# Single replacements in a minibinder against a 2-haloacid dehalogenase

A proline set within a helix offers a compact nonpolar surface at this site on the 2-haloacid dehalogenase from Saccharopolyspora. Around it lie small alanine and glycine residues, along with several charged side chains. The binder is an 83-residue miniprotein that meets the site with its first and second helices. All structures and binding changes described here are computational predictions, unconfirmed by measurement.

Target sequence: MSFDVSRLSVLIFDVLGTVVDERGSFRAATRAALQEAGEPDETCDALATAWLARTEELLDEAAGGEYRPMDRLSREALEHAVKATDVSLDEDALTALNAEGMRPKPWPDAAPGVGALADRFNVVALSNTTALALAEITRRGGLRWTLALSSELVGAYKPDPSVYRRALELMRVEPDQALMVASHPWDLRAAAEQGMSTALIAREGVEEADSAEEDEFDLKAGTIAELAAELL

Starting binder sequence: SEDERVREEGKALAAEIDALAHQVEDPDLRAEVARLFGEHLRANGDHRQADRESPDHADVNRRFRAKIAEHRRRFEALQERAA

Folding the sequences together gives this model.
């Protein structure tokens, strides 16, 4: 089926990595938390890397199992990362760091880009983070959504089909009226399986663990603002 | 075509503002860059819509070029402050 921009009425955004700089935010949060303990930047960055990687592993493992909210997976991942890097943090510091990790900051283009698109499209956030975290990310980042949908409200994680279908149902659109926007090929592939059009945002620092094939997705941009310039 | 050239000029400036937005660390300057960025992206969209609806493409393009020039002046001022 050919991609047809004139059919689009809804843009559905992945958040973590796509809208927000998750890796950079984890790095900044760990550096801030460990500054008082005198840990070198190298150790802080190793902790942040291990924490993010373990969170992603736990999300993959949670697929098909009993639902557990992402703030709990993030905390388990943080405890693992602390042991792996031989860092010492007390309970209060772990709690504060995990809370900050759940509130990553948007890429600089995200709020302008989403805001401009919201003038012409319904824009939906569709994220595996918790409903509360998504609300906090939205408020702190000045992001403008028609609907902010956490997969927690569905009770399943992406790439479970029910998550994508729920977004389409709530927006009252057919899949070919929706564009999935993400920096992760697995997310775009899952959306495409539901009949949605796809746009890859090629963010710096987002690894291509399951690299995209040439021309696999309907659109490609380096930033959300670039995508906005193409669609508007 | 003229429509295509003007549209590309708008997109080129958007790319320059985008690059600056990712470069700036100062929160106040970031907010100013983000505001210009949103205004420029909206102006690009307004131009494309007006171009589709209006029979007077020369007038639509002229007005948009004036907007690009305004935004470029503001961009250059912000760029200088970032340096």
């Amino acid at each position: 089926m050919s991609f047809d921009v004139s059919r689009l009425s809804v843009l559905i955004f992945d958040v973590l990595g796509t809208v927000v700089d998750e890796r950079g935010s984890f790095r900044a949060a760990t550096r801030a938390a460990l500054q008082e303990a005198g840990e070198p930047d190298e150790t802080c960055d190793a902790l942040a890397t291990a924490w993010l990687a373990r969170t992603e592993e736990l999300l993959d493992e949670a697929a098909g199992g009993e639902y557990r909210p992402m703030d709990r997976l993030s905390r388990e991942a943080l405890e693992h990362a602390v042991k792996a890097t031989d860092v010492s943090l007390d309970e209060d510091a772990l709690t504060a760091l995990n809370a900050e990790g759940m509130r990553p900051k948007p890429w600089p283009d995200a709020a302008p880009g989403v805001g401009a698109l919201a003038d012409r499209f319904n824009v939906v956030a569709l994220s595996n983070t918790t409903a509360l975290a998504l609300a906090e990310i939205t408020r702190r980042g000045g992001l403008r959504w028609t609907l902010a949908l956490s997969s927690e409200l569905v009770g399943a994680y992406k790439p479970d089909p029910s998550v994508y279908r729920r977004a389409l149902e709530l927006m009252r659109v057919e899949p070919d009226q929706a564009l999935m926007v993400a920096s992760h090929p697995w997310d775009l592939r899952a959306a495409a399986e539901q009949g949605m059009s796809t746009a890859l945002i090629a963010r710096e620092g987002v690894e291509e663990a399951d690299s995209a094939e040439e021309d696999e997705f309907d659109l490609k941009a380096g930033t959300i603002a670039e995508l906005a310039a193409e669609l508007l | 075509s003229e429509d295509e050239r003007v549209r590309e000029e708008g997109k080129a400036l958007a790319a320059e503002i985008d690059a600056l937005a990712h470069q700036v660390e100062d929160p106040d300057l970031r907010a100013e860059v983000a505001r210009l960025f949103g205004e420029h992206l909206r102006a690009n969209g307004d131009h494309r819509q007006a171009d589709r609806e209006s029979p007077d493409h020369a007038d639509v393009n002229r007005r948009f070029r004036a907007k690009i020039a305004e935004h470029r002046r503001r961009f250059e001022a912000l760029q200088e402050r970032a340096a």

On helix 1 of the starting binder, Lys11 forms a salt bridge with target Glu230, Asp18 hydrogen-bonds to target Thr223, and His22 rests against target Pro108 and Asp109. On helix 2, Phe37 and Leu41 cover the target's helical proline, Pro112, while Arg42 and Asp46 pair with target Asp119 and Arg120, respectively. Each round makes one replacement in the parent, the best binder design up to that point, and is judged against it.

Round 1. The thing to know about Ala21Gly is that it is predicted to weaken the interaction greatly. On helix 1, either residue only grazes target Pro108. Elsewhere, binder Arg30 and Ala34 gain contact with target Pro108 and Pro112, respectively, while binder Leu41 loses Pro112. Glycine's flexibility may destabilize the helix and shift how the binder sits. Ala21 stays.

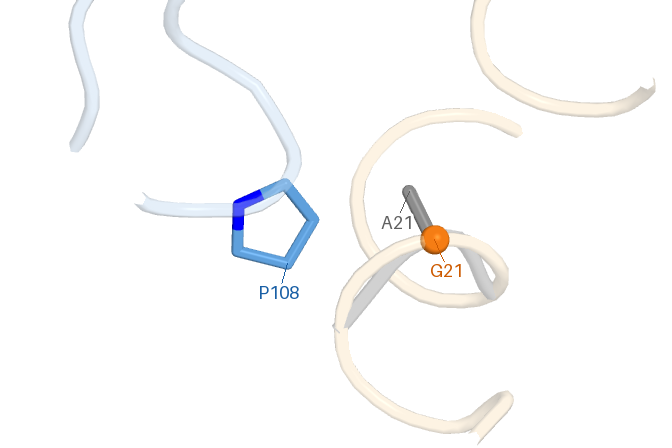
Ala21Gly beside target Pro108, with the old side chain in gray, the new residue in orange and the target in blue. Throughout, dashed lines are the polar contacts of just the one model drawn; a bond that most other predictions lack is treated as absent in the text.

Round 2. What Asp51Leu does to predicted binding is strengthen it. Neither residue at this helix 2 position keeps a contact with the target, so the contacts do not explain the gain. Leucine's greater preference for helices may contribute. This variant becomes the parent.

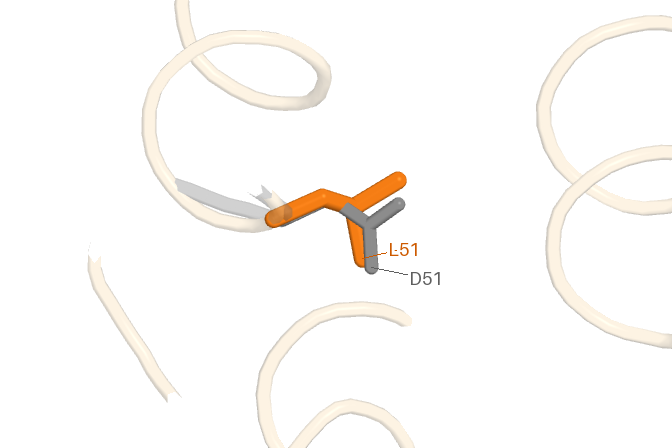
Asp51Leu, with no target residue near enough to be drawn.

Round 3. When Ala21Tyr is introduced into the parent, predicted binding declines sharply. Alanine lightly touches target Pro108, whereas the tyrosine variant cannot be placed reliably on the target. The ring may be too large for the gap, which together with round 1 suggests a need for a small residue that supports the helix. The parent is kept.

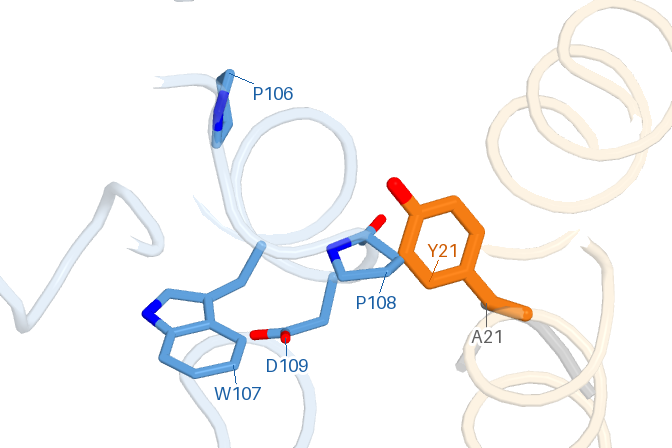
Ala21Tyr laid onto the parent's pose, near target Pro106, Trp107, Pro108 and Asp109.

Round 4. The thing to know about Arg42His is that it weakens the modelled interaction. Arginine lies against target Ala116 and forms a salt bridge with Asp119, despite the nearby positive charge of target Arg144. Histidine touches both Ala116 and Asp119 and hydrogen-bonds to the latter, but this mostly neutral side chain probably cannot make up for the lost charge pair. Arg42 is retained.

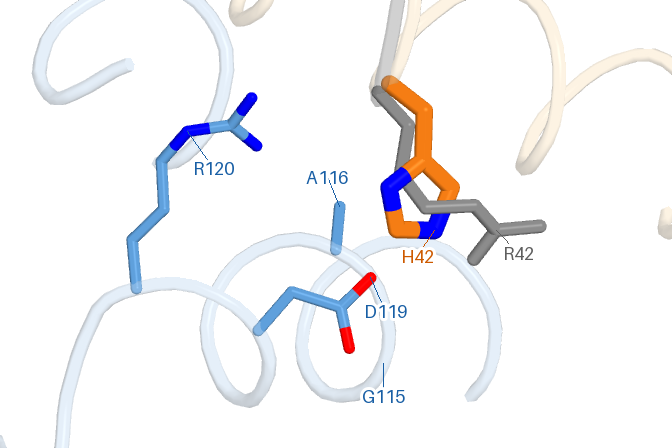
Arg42His with target Gly115, Ala116, Asp119 and Arg120.

Round 5. What His22Asn does to computed binding is weaken it severely. Histidine fits against target Pro108 and Asp109 and hydrogen-bonds to the aspartate, while the variant has no dependable bound arrangement. Asparagine can also form hydrogen bonds, so the ring's reach and packing surface may be what matters. His22 remains.

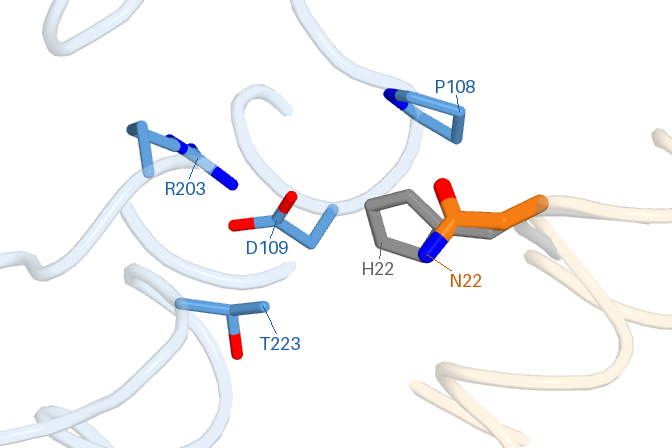
His22Asn with target Pro108, Asp109, Arg203 and Thr223.

Round 6. When Gly38Leu is introduced, expected binding falls steeply. The glycine, on helix 2, just brushes target Pro112, and with leucine the binder's placement becomes uncertain. The helix likely passes too close to the target here to accommodate a bulky side chain. The parent is unchanged.

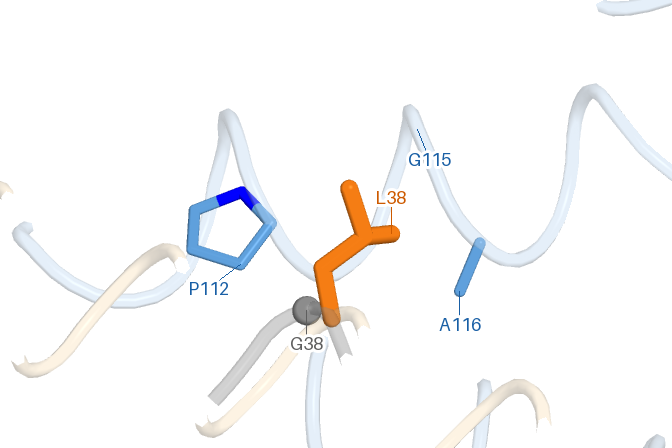
Gly38Leu with target Pro112, Gly115 and Ala116.

Round 7. The thing to know about Leu41Ile is that it greatly weakens the predicted interaction. In the parent, leucine spans a nonpolar patch of target Pro112, Ala116, Ala225 and Ala229. The variant yields no trustworthy complex to compare. Isoleucine is the same size but branches nearer the backbone, so shape appears to count as well as hydrophobicity. Leu41 stays.

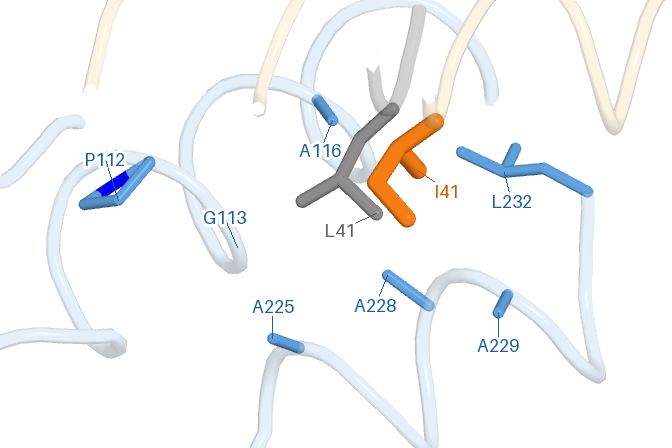
Leu41Ile among target Pro112, Gly113, Ala116, Ala225, Ala228, Ala229 and Leu232.

Round 8. What Asn44Ile does to predicted binding is strengthen it greatly. Asparagine on helix 2 has no lasting target contact, whereas isoleucine settles against target Leu232. Binder Arg7 also gains a hydrogen bond to the backbone of target Ala229. A nonpolar side chain plausibly suits this hydrophobic part of the site better than an amide does. The variant becomes the parent.

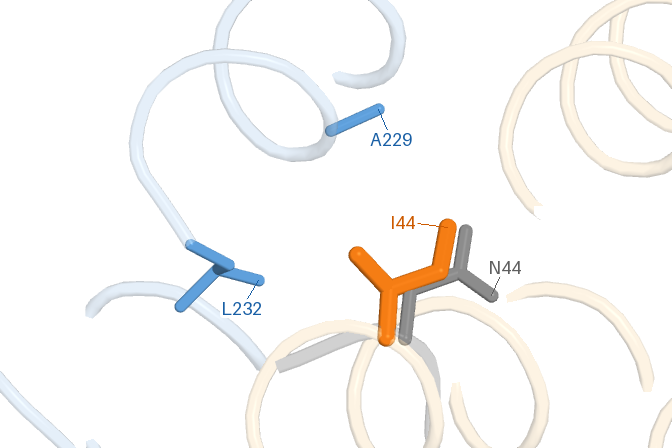
Asn44Ile with target Ala229 and Leu232.

Round 9. When Phe37Leu is introduced into the parent, modelled binding improves. Both side chains contact target Asp109, Pro112 and Ala225. Meanwhile, binder Asp18 gains packing against Ala225, and binder Leu41 loses its contact with Pro112. The smaller leucine may let the helices seat more comfortably, although the contacts alone do not settle the cause. Leu37 is carried forward.

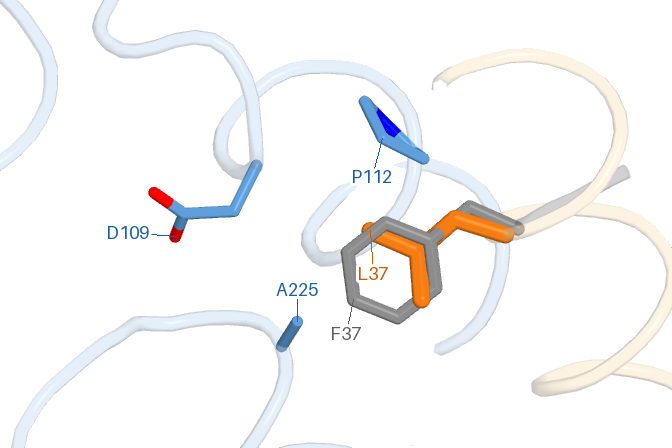
Phe37Leu with target Asp109, Pro112 and Ala225.

Round 10. The thing to know about Arg7Ile is that it leaves the predicted interaction about the same. Arginine on helix 1 hydrogen-bonds to the backbone of target Ala229 and Glu230, while isoleucine makes no persistent contact. Binder Ala21 gains packing on target Pro108, but binder Asp18 loses target Ala225, and binder Ile44 and Arg48 lose their packing and hydrogen bond, respectively, to target Leu232. Arginine's hydrogen bonds therefore seem dispensable. The parent is kept.

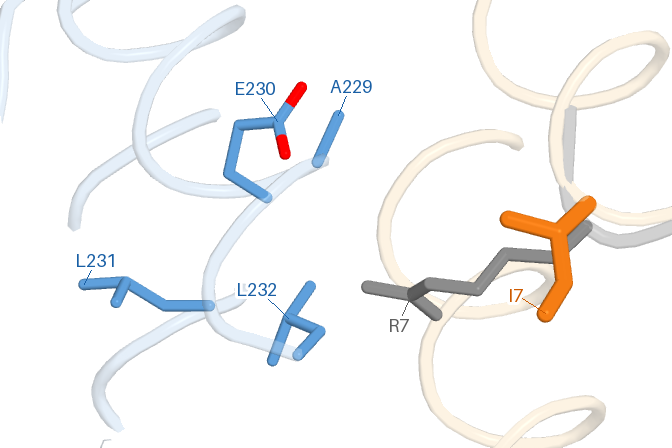
Arg7Ile with target Ala229, Glu230, Leu231 and Leu232.

Round 11. What Ala34Met does to computed binding is leave it essentially as is. Alanine on helix 2 scarcely reaches target Pro108 and Pro112, and methionine packs against both. The cost of ordering a flexible side chain may offset the added contact. Ala34 remains.

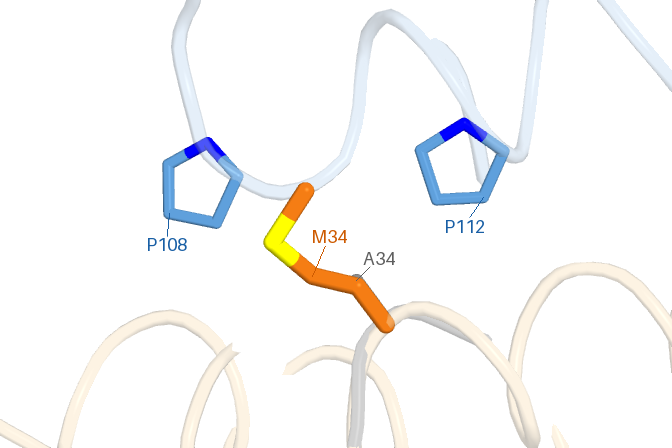
Ala34Met with target Pro108 and Pro112.

Round 12. When Ile44Val is introduced, predicted binding holds about steady. Isoleucine's packing against target Leu232 gives way to light contact with Ala229 and Leu232. This suggests that nonpolar character matters more here than close packing. Ile44 is retained.

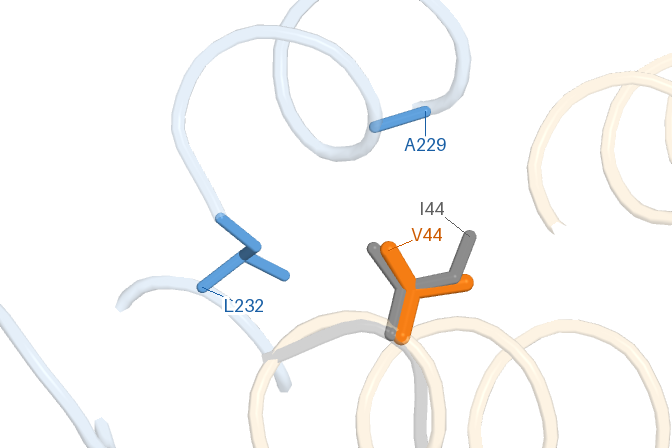
Ile44Val with target Ala229 and Leu232.

Round 13. The thing to know about Arg5Glu is that it leaves the modelled interaction largely alone. Neither residue at this helix 1 position engages the target consistently, which probably explains why a charge reversal is tolerated. The parent is unchanged.

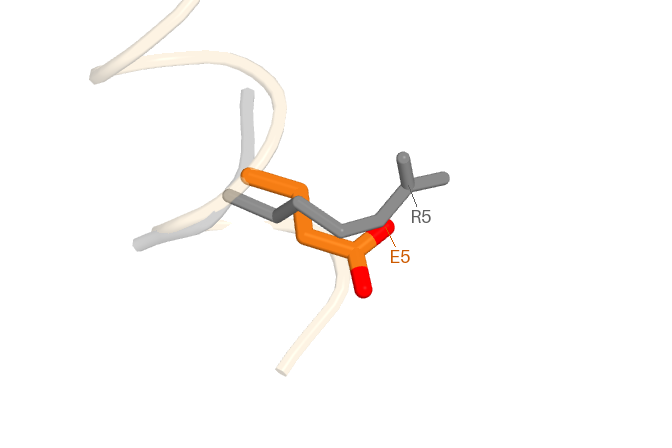
Arg5Glu, with no target residue close enough to show.

Round 14. What Ile44Met does to expected binding is leave it much as it is. Methionine lies against target Ala229 in place of Leu232, and binder Arg7 loses its hydrogen bonds to the target backbone. The gain in round 8 thus seems to reflect hydrophobicity at position 44 more than any particular contact. Ile44 stays.

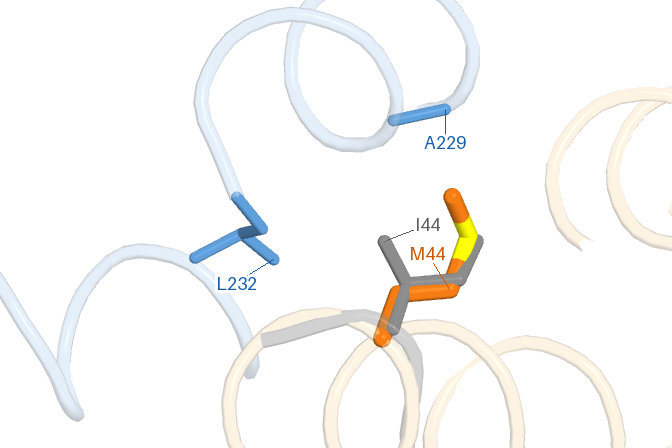
Ile44Met with target Ala229 and Leu232.

Round 15. When Gln49Glu is introduced into the parent, predicted binding holds roughly steady. Both residues, on helix 2, only skim target Arg120. The added negative charge forms no salt bridge, perhaps because it is poorly placed to reach the arginine. The replacement is not carried forward.

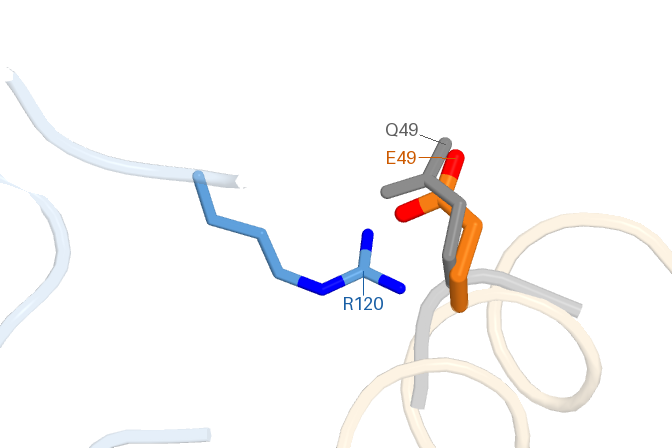
Gln49Glu with target Arg120.

The best design overall is Phe37Leu + Asn44Ile + Asp51Leu, which is predicted to bind far better than the starting design and has a confidently modelled interface.

Final binder sequence: SEDERVREEGKALAAEIDALAHQVEDPDLRAEVARLLGEHLRAIGDHRQALRESPDHADVNRRFRAKIAEHRRRFEALQERAA

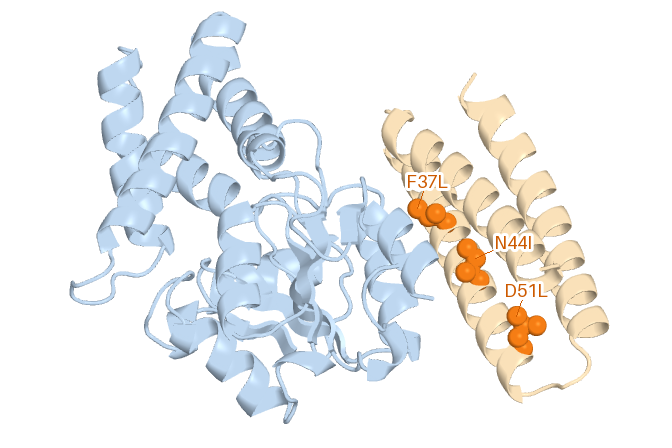
The final complex, with the target in pale blue, the binder in pale orange and the side chains from Phe37Leu + Asn44Ile + Asp51Leu as orange spheres.

Against this target, the predictions favor a closely fitted nonpolar face on binder helix 2. Leucine is preferred to phenylalanine at position 37, over target Pro112, and strongly preferred to isoleucine at 41, among the target's alanines. Position 44, near target Ala229 and Leu232, does about equally well with isoleucine, valine or methionine. Leucine is also favored over aspartate at 51, without steady target contact.

Around that face, the predictions favor binder His22 against target Pro108 and Asp109, and binder Arg42 paired with target Asp119. Binder Lys11, Asp18, Arg30 and Arg48 also make contacts, but their alternatives are untested. The replacements tried at binder positions 5, 7, 34 and 49 make little predicted difference. The changes to avoid are glycine or a large ring at 21, bulk at 38, branching next to the backbone at 41, and loss of the histidine ring at 22 or the positive charge at 42.